# Side-chain changes in a minibinder against a DUF1659 protein

The starting design, a 77-residue minibinder, lay across a helix, a strand and adjoining loops of its target, a DUF1659 domain-containing protein from Thermotogota. All structures were computed, and every judgement of binding came from a predicted interface, not a measurement.

Target: MALGDTVVVGENEKRLSLLWDTGAVDENGDPVTRRQTIRVEATASDQDCYDIAYTLASLTTYTLVDISVSESTPLGPIT

Starting design: SRRLYRFLPIKSADGDVGSVLLAEAKAPGASKEEALRAARESDPRFADAEYERSARPGDARVYLFRDGRTWYLLIED

Predicted starting complex, target first:
Amino acid sequence: MALGDTVVVGENEKRLSLLWDTGAVDENGDPVTRRQTIRVEATASDQDCYDIAYTLASLTTYTLVDISVSESTPLGPIT
Amino acid sequence: SRRLYRFLPIKSADGDVGSVLLAEAKAPGASKEEALRAARESDPRFADAEYERSARPGDARVYLFRDGRTWYLLIED
């Protein structure tokens, strides 16, 4: 791979980042949180992502406190 | 209506995403047999999927399945 090579555009990736409050407190009295990142289909809408997050919330005792979405498109080739 | 979502967990500094979620389960909302029947009626991708858990939030039924590293959420409302 070198300067002058034709770019190869990879598959767009969409990630959903969820912050969970476990309901516990640490030794300093601060809430214990966990961050969960999942890869969803690139075609998922913001509404799809929101629905995924709250569906996951219905399957755990943790409380969902933040939802964020990020997208990335790999550019190659990489050596 | 039925909606099917597919997702892949990504490891983070806090550990395996799927492992964290499954460790903190609510009581099941449906039997394993009911969940498997619903999944197989819904989509052939569930033929090899394993049931993990379910819930009944409000009037909906939600199911979580796993096939290797791929996770599936089925929502029926």
């Amino acid at each position: 791979m070198a300067l002058g090579d034709t770019v190869v555009v990879g598959e767009n990736e969409k990630r959903l980042s969820l912050l969970w409050d476990t309901g516990a407190v640490d030794e300093n009295g601060d809430p214990v949180t966990r961050r969960q990142t999942i890869r969803v289909e690139a075609t998922a809408s913001d509404q799809d992502c929101y629905d995924i997050a709250y569906t996951l919330a219905s399957l755990t005792t943790y409380t969902l406190v933040d939802i964020s979405v990020s997208e990335s498109t790999p550019l190659g080739p990489i050596t | 209506s039925r909606r099917l979502y597919r997702f892949l967990p990504i490891k983070s500094a806090d550990g395996d995403v799927g492992s964290v979620l499954l460790a903190e389960a609510k009581a099941p909302g449906a039997s394993k047999e009911e969940a498997l029947r619903a999944a197989r009626e819904s989509d052939p991708r569930f033929a090899d999927a394993e049931y993990e858990r379910s819930a009944r939030p409000g009037d909906a039924r939600v199911y979580l399945f796993r096939d290797g590293r791929t996770w599936y959420l089925l929502i029926e409302d």

Binder F7, L21, V62, L64, L73 and I75 covered a largely hydrophobic helix face comprising target I52, T55, L56 and L59. Binder L8 and I10 paired backbone to backbone with target R39 and T37, while binder R3 and R6 formed salt bridges with target D51 and E41.

## 1. R3N+Y5A+F7L

Binder R3 had paired with target D51, Y5 had touched target D48, D51 and I52, and F7 had rested against target I38 and L56. Replacing them was predicted to be severely damaging. No reliable pose emerged, possibly because a salt bridge and two aromatic rings disappeared together.

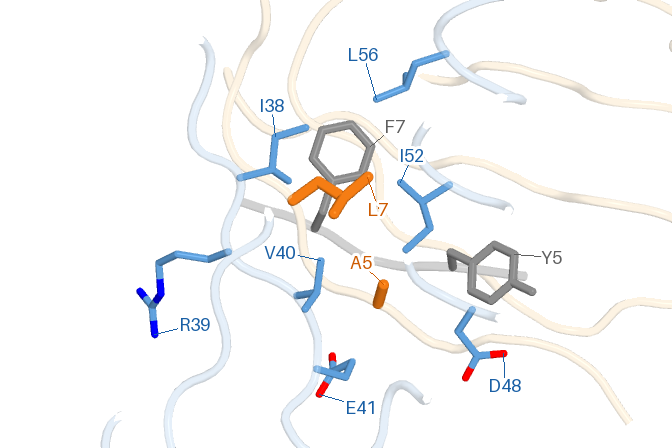
F7L and Y5A (old side chains gray, new orange) are shown with target I38, D48, I52 and L56 (blue). Here and below, any dashes link polar atoms that lie close in one sampled model; a bond that most other predictions lack is treated as absent in the text.

## 2. Y5P+V20I+E52R

Binder Y5 had hydrogen-bonded to target D48, V20 had grazed target R34 and Y62, and E52 had lacked a stable contact. By the model, this variant was far less likely to bind. Its placement was uncertain; proline removes the tyrosine ring and may also have distorted the loop.

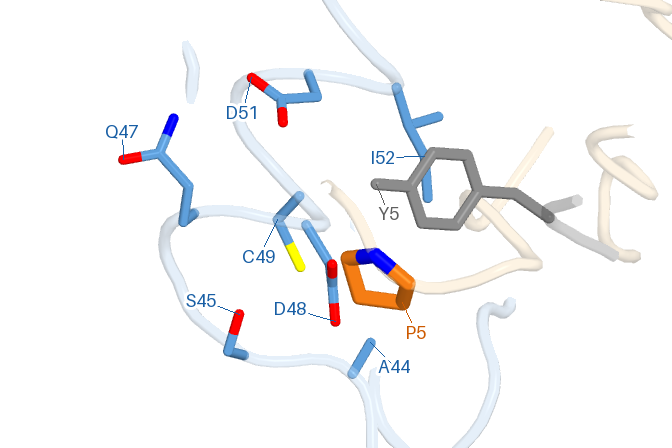
Y5P is overlaid on the earlier pose beside target D48, D51 and I52.

## 3. R3Q+E24A+A25Y

In the binder's loops, R3 had engaged target D51, E24 had met target T60, T61 and Y62, and A25 had brushed target L59 and T61. The combination was computed to be highly unfavorable. No dependable complex resulted, perhaps through lost charge pairing or crowding by tyrosine.

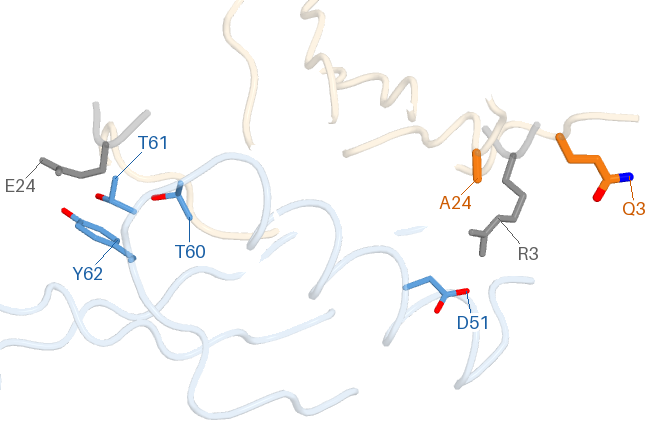
E24A and R3Q are overlaid on the earlier pose with target D51, T60, T61 and Y62.

## 4. P9T+S12D+V20M

These binder residues had made only glancing contacts: P9 with target T37 and I38, S12 with target R35, and helical V20 with target R34 and Y62. The changes were predicted to be advantageous and were carried forward. Binder M20 now settled against target R34 and Y62, while T9 and D12 remained peripheral. Methionine's longer reach plausibly helped, although it was not tested alone.

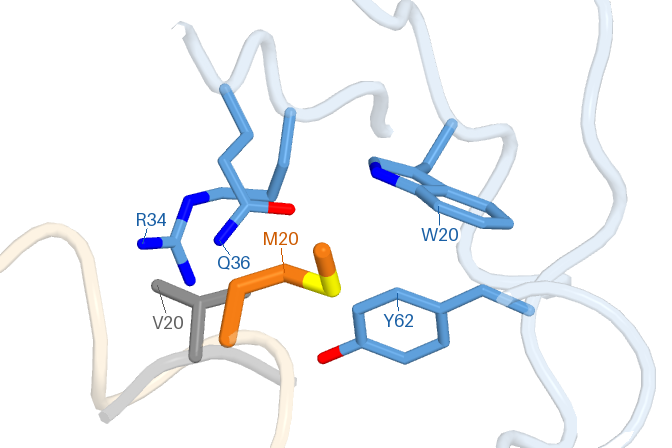
V20M is shown with target W20, R34, Q36 and Y62.

## 5. I10V+A25E+L64M

Binder I10 had lain against target R15 and T37–R39, A25 had skimmed target L59–T61, and L64 had contacted target L59. Affinity was expected to fall sharply relative to the best design so far. The model found no convincing pose; larger side chains at binder positions 25 and 64 may have fitted poorly near target L59.

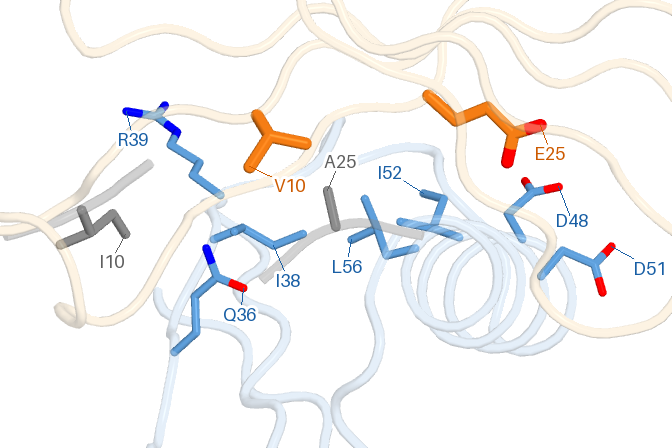
I10V and A25E are overlaid on the earlier pose with target I38, R39, I52 and L56.

## 6. S19Y+P57Q+L73Y

Binder S19 had no lasting partner, P57 had touched target S58, and L73 had projected from the fourth strand toward target I52, T55 and L56. The model rated binding much less likely. No trustworthy arrangement was obtained, and tyrosine at position 73 may have been too bulky or polar for that helix face.

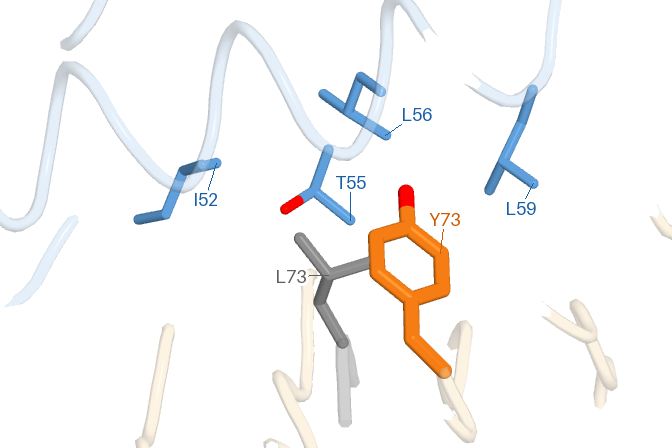
L73Y is shown with target I52, T55, L56 and L59.

## 7. I10G+K26V+L36K

Binder I10 had paired with target T37, K26 had rested on target S58, T60 and T61, and L36 had made no regular contact. The changes were predicted to be tolerated, without gain, and were not kept. Binder V26 touched target L59 and T60, while G10 and K36 had no steady partners. The isoleucine thus appeared dispensable in this pose, unless another change compensated.

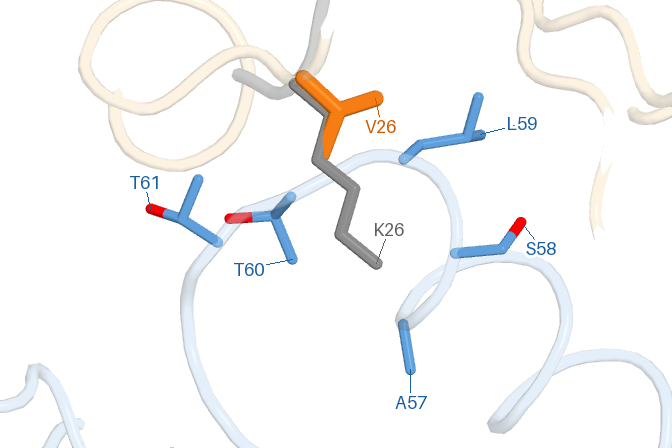
K26V is shown with target S58, L59, T60 and T61.

## 8. R3G+R6F+L8F

Binder R3 and R6 had formed salt bridges with target D51 and E41, and L8 had paired with target R39. This set was computed to be strongly unfavorable. The pose was unresolved, possibly because neither glycine nor phenylalanine can complement those acidic residues.

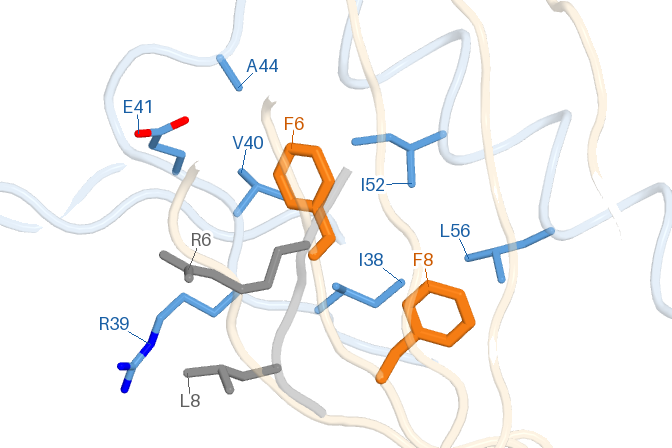
R6F and L8F are shown with target I38, R39, V40 and E41.

## 9. K11V+G15D+E24N

Binder K11 and G15 had lacked stable contacts, while E24 had hydrogen-bonded through its backbone to target T60 and leaned on target Y62. The variant was expected to enhance affinity and became the best design so far.

The pose shifted. Binder V11 now paired with the backbone of target R39 and touched target V40 and E41, N24 hydrogen-bonded to target T60, T61 and Y62, and D15 stayed free. Binder R6 formed salt bridges with target D48 and D51 as R3 lost its own, and L8 and I10 now faced the target helix. Valine's preference for strands and asparagine's compact amide may have favored this arrangement, but their effects were not separated.

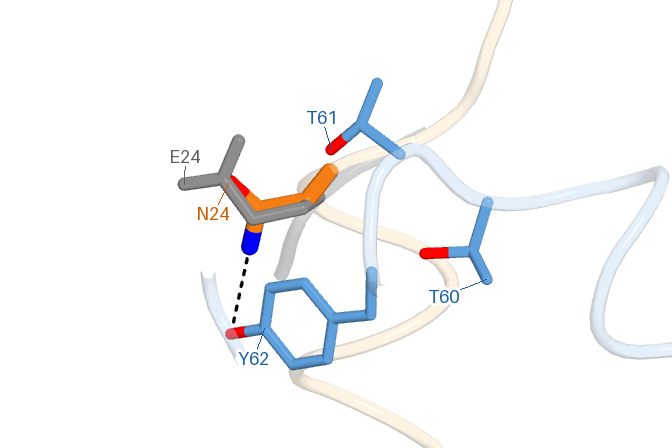
E24N is shown with target T60, T61 and Y62.

## 10. A55G+P57A+D77N

Binder A55 had contacted target L59, P57 had met target S58, and terminal D77 had no consistent partner. By the model, binding was about equally likely, and the changes were not adopted. Binder G55 and A57 only grazed the target, N77 remained free, and K26 moved its packing from target S58 to L59. The loosened contacts probably contributed little.

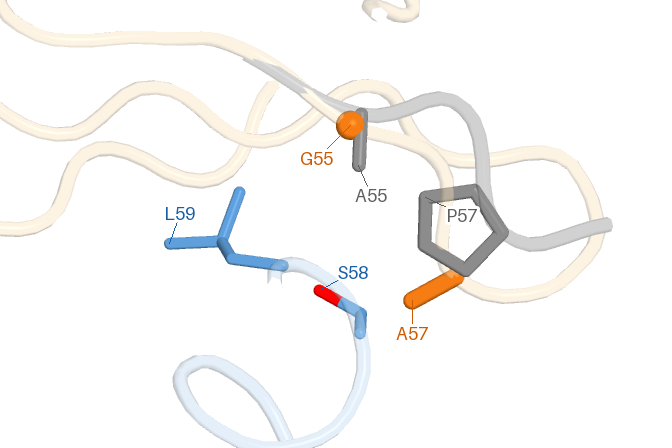
A55G and P57A are shown with target S58 and L59.

## 11. I10V+K26H+R53K

Binder I10 had nestled among target I38, I52 and L56, K26 had run along target S58–T61, and R53 had touched target L59. A large reduction in affinity was predicted. In an altered pose, binder V10 only brushed target L56 and H26 disengaged, although K53 gained a hydrogen bond to the backbone of target L59. Lost packing at positions 10 and 26 likely outweighed that gain.

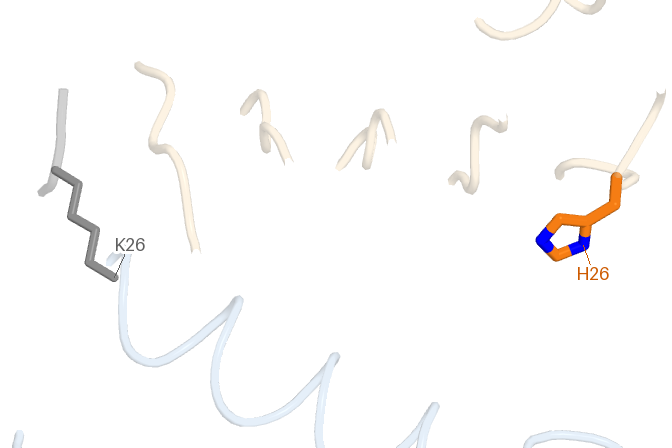
K26H is shown with the old binder overlaid on the new pose and no target residue within drawing range.

## 12. L8A+N24D+L73E

Binder L8 had touched target D48, D51 and I52, N24 had bonded to target T60–Y62, and L73 had covered target I52, T55 and L56. The replacements were predicted to be very damaging. The binder could not be placed reliably, perhaps because alanine removed packing while glutamate brought charge against a hydrophobic surface.

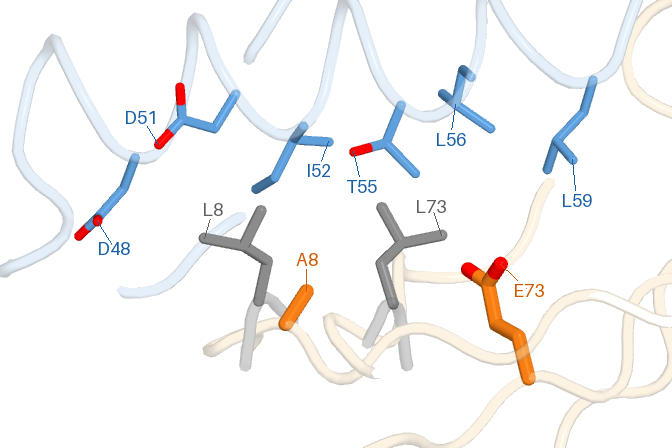
L8A and L73E are shown with target D48, D51, I52, T55 and L56.

## 13. I10V+D12Y+A55V

Binder I10 had contacted target I38, I52 and L56, D12 had paired with target R39, and A55 had met target L59. The computed effect was markedly unfavorable. Without a credible pose the cause stayed unclear, though shortening I10 may again have cost packing.

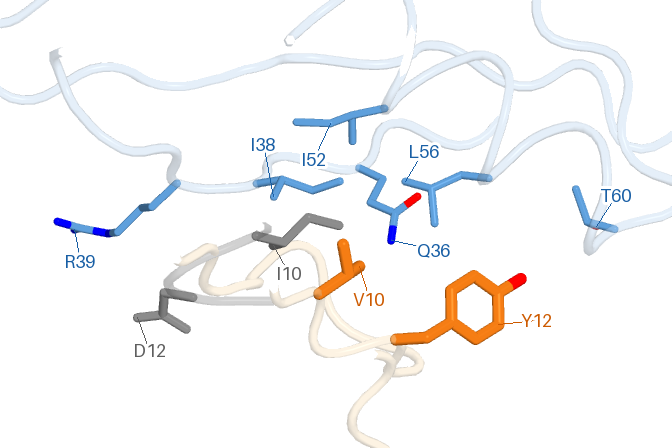
I10V and D12Y are shown with target I38, R39, I52 and L56.

## 14. D14P+A55G+L64A

Binder loop residue D14 had no persistent contact, while A55 and L64 had both rested on target L59. This variant was more likely to bind, by the model, and was carried forward. Binder P14 skimmed target T37 and I38, and G55 and A64 only brushed target L59. Elsewhere, binder M20 gained target W20 and Q36, and L21 gained target L56. A stiffer loop or reduced bulk may have let the binder's first helix seat better.

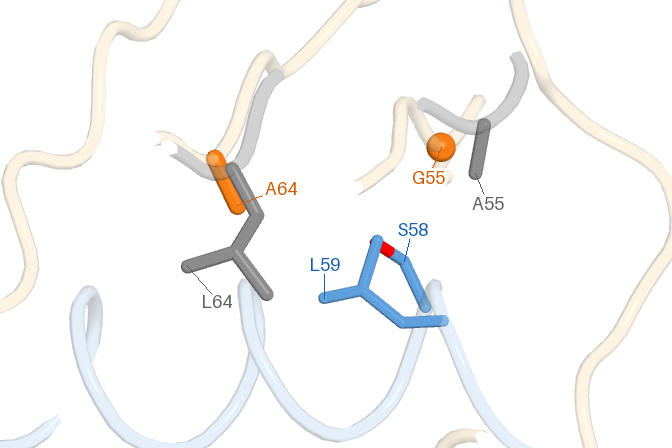
A55G and L64A are shown with target S58 and L59.

## 15. D16F+N24V+K26Y

Binder D16 had grazed target Q36, N24 had hydrogen-bonded to target T60–Y62, and K26 had paired with the backbone of target L59. The changes were expected to reduce affinity greatly. No clear pose remained; valine's lack of an amide, or crowding by the new rings, could have been responsible.

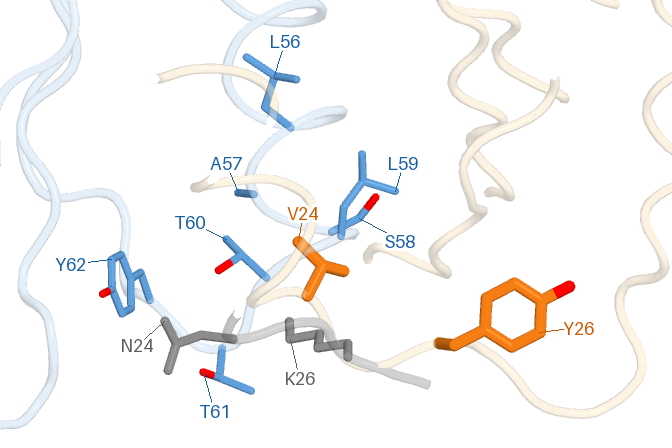
N24V and K26Y are overlaid on the earlier pose with target L59, T60, T61 and Y62.

## 16. V11F+K26E+V62L

Binder V11 had lain along target R39–E41, K26 along target L59–T61, and V62 against target T55. Binding became far less likely in the model. Placement was again doubtful, possibly because phenylalanine disturbed strand pairing or glutamate suited the acidic target poorly.

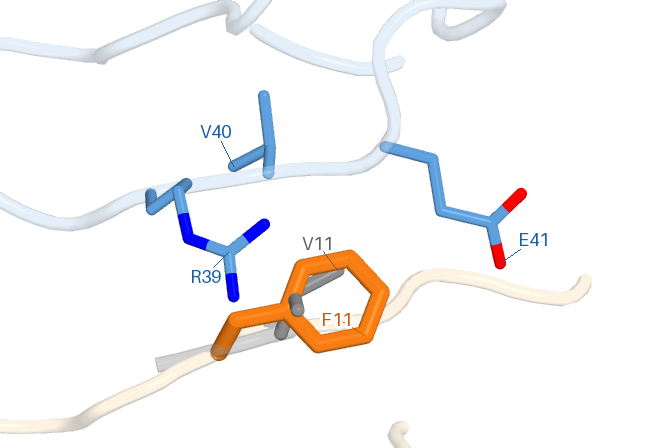
V11F is shown with target R39, V40 and E41.

## The resulting design and the target's preferences

The best design overall was variant 14, carrying P9T+K11V+S12D+D14P+G15D+V20M+E24N+A55G+L64A. It had a confidently modelled interface and was predicted to be far more likely to bind than the start.

Final design: SRRLYRFLTIVDAPDDVGSMLLANAKAPGASKEEALRAARESDPRFADAEYERSGRPGDARVYAFRDGRTWYLLIED

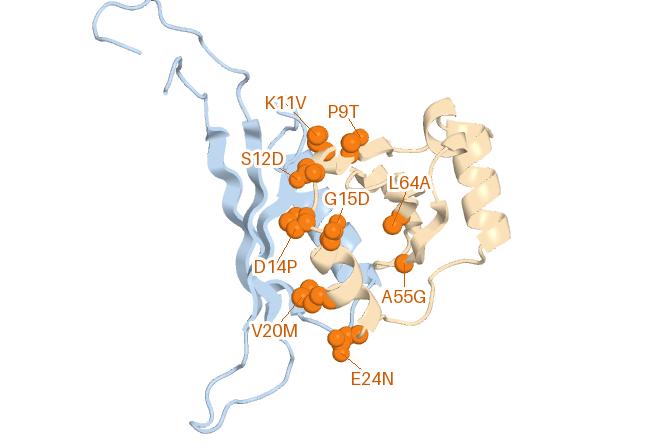
The final complex is shown with the target pale blue, the binder pale orange and side chains that differ from the start as orange spheres.

The predictions favored a binder with arginine at position 6 facing target D48 and D51, and aliphatic residues at 8, 10, 21 and 73 covering the patch around target I52 and L56. They also favored compact V11 and D12 pairing with the backbone of target R39, a long nonpolar side chain at 20 reaching target W20 and Y62, and N24 and K26 following target L59–Y62. Small residues sufficed at binder positions 55 and 64.

Because changes came in groups, the cautions are inferences. The predictions disfavored variants that put charge or an aromatic ring at binder position 73, added bulk at 11, 12 or 25, placed a ring or an acid at 26, shortened I10 once it faced the helix, or removed the arginines paired with the target's acidic residues.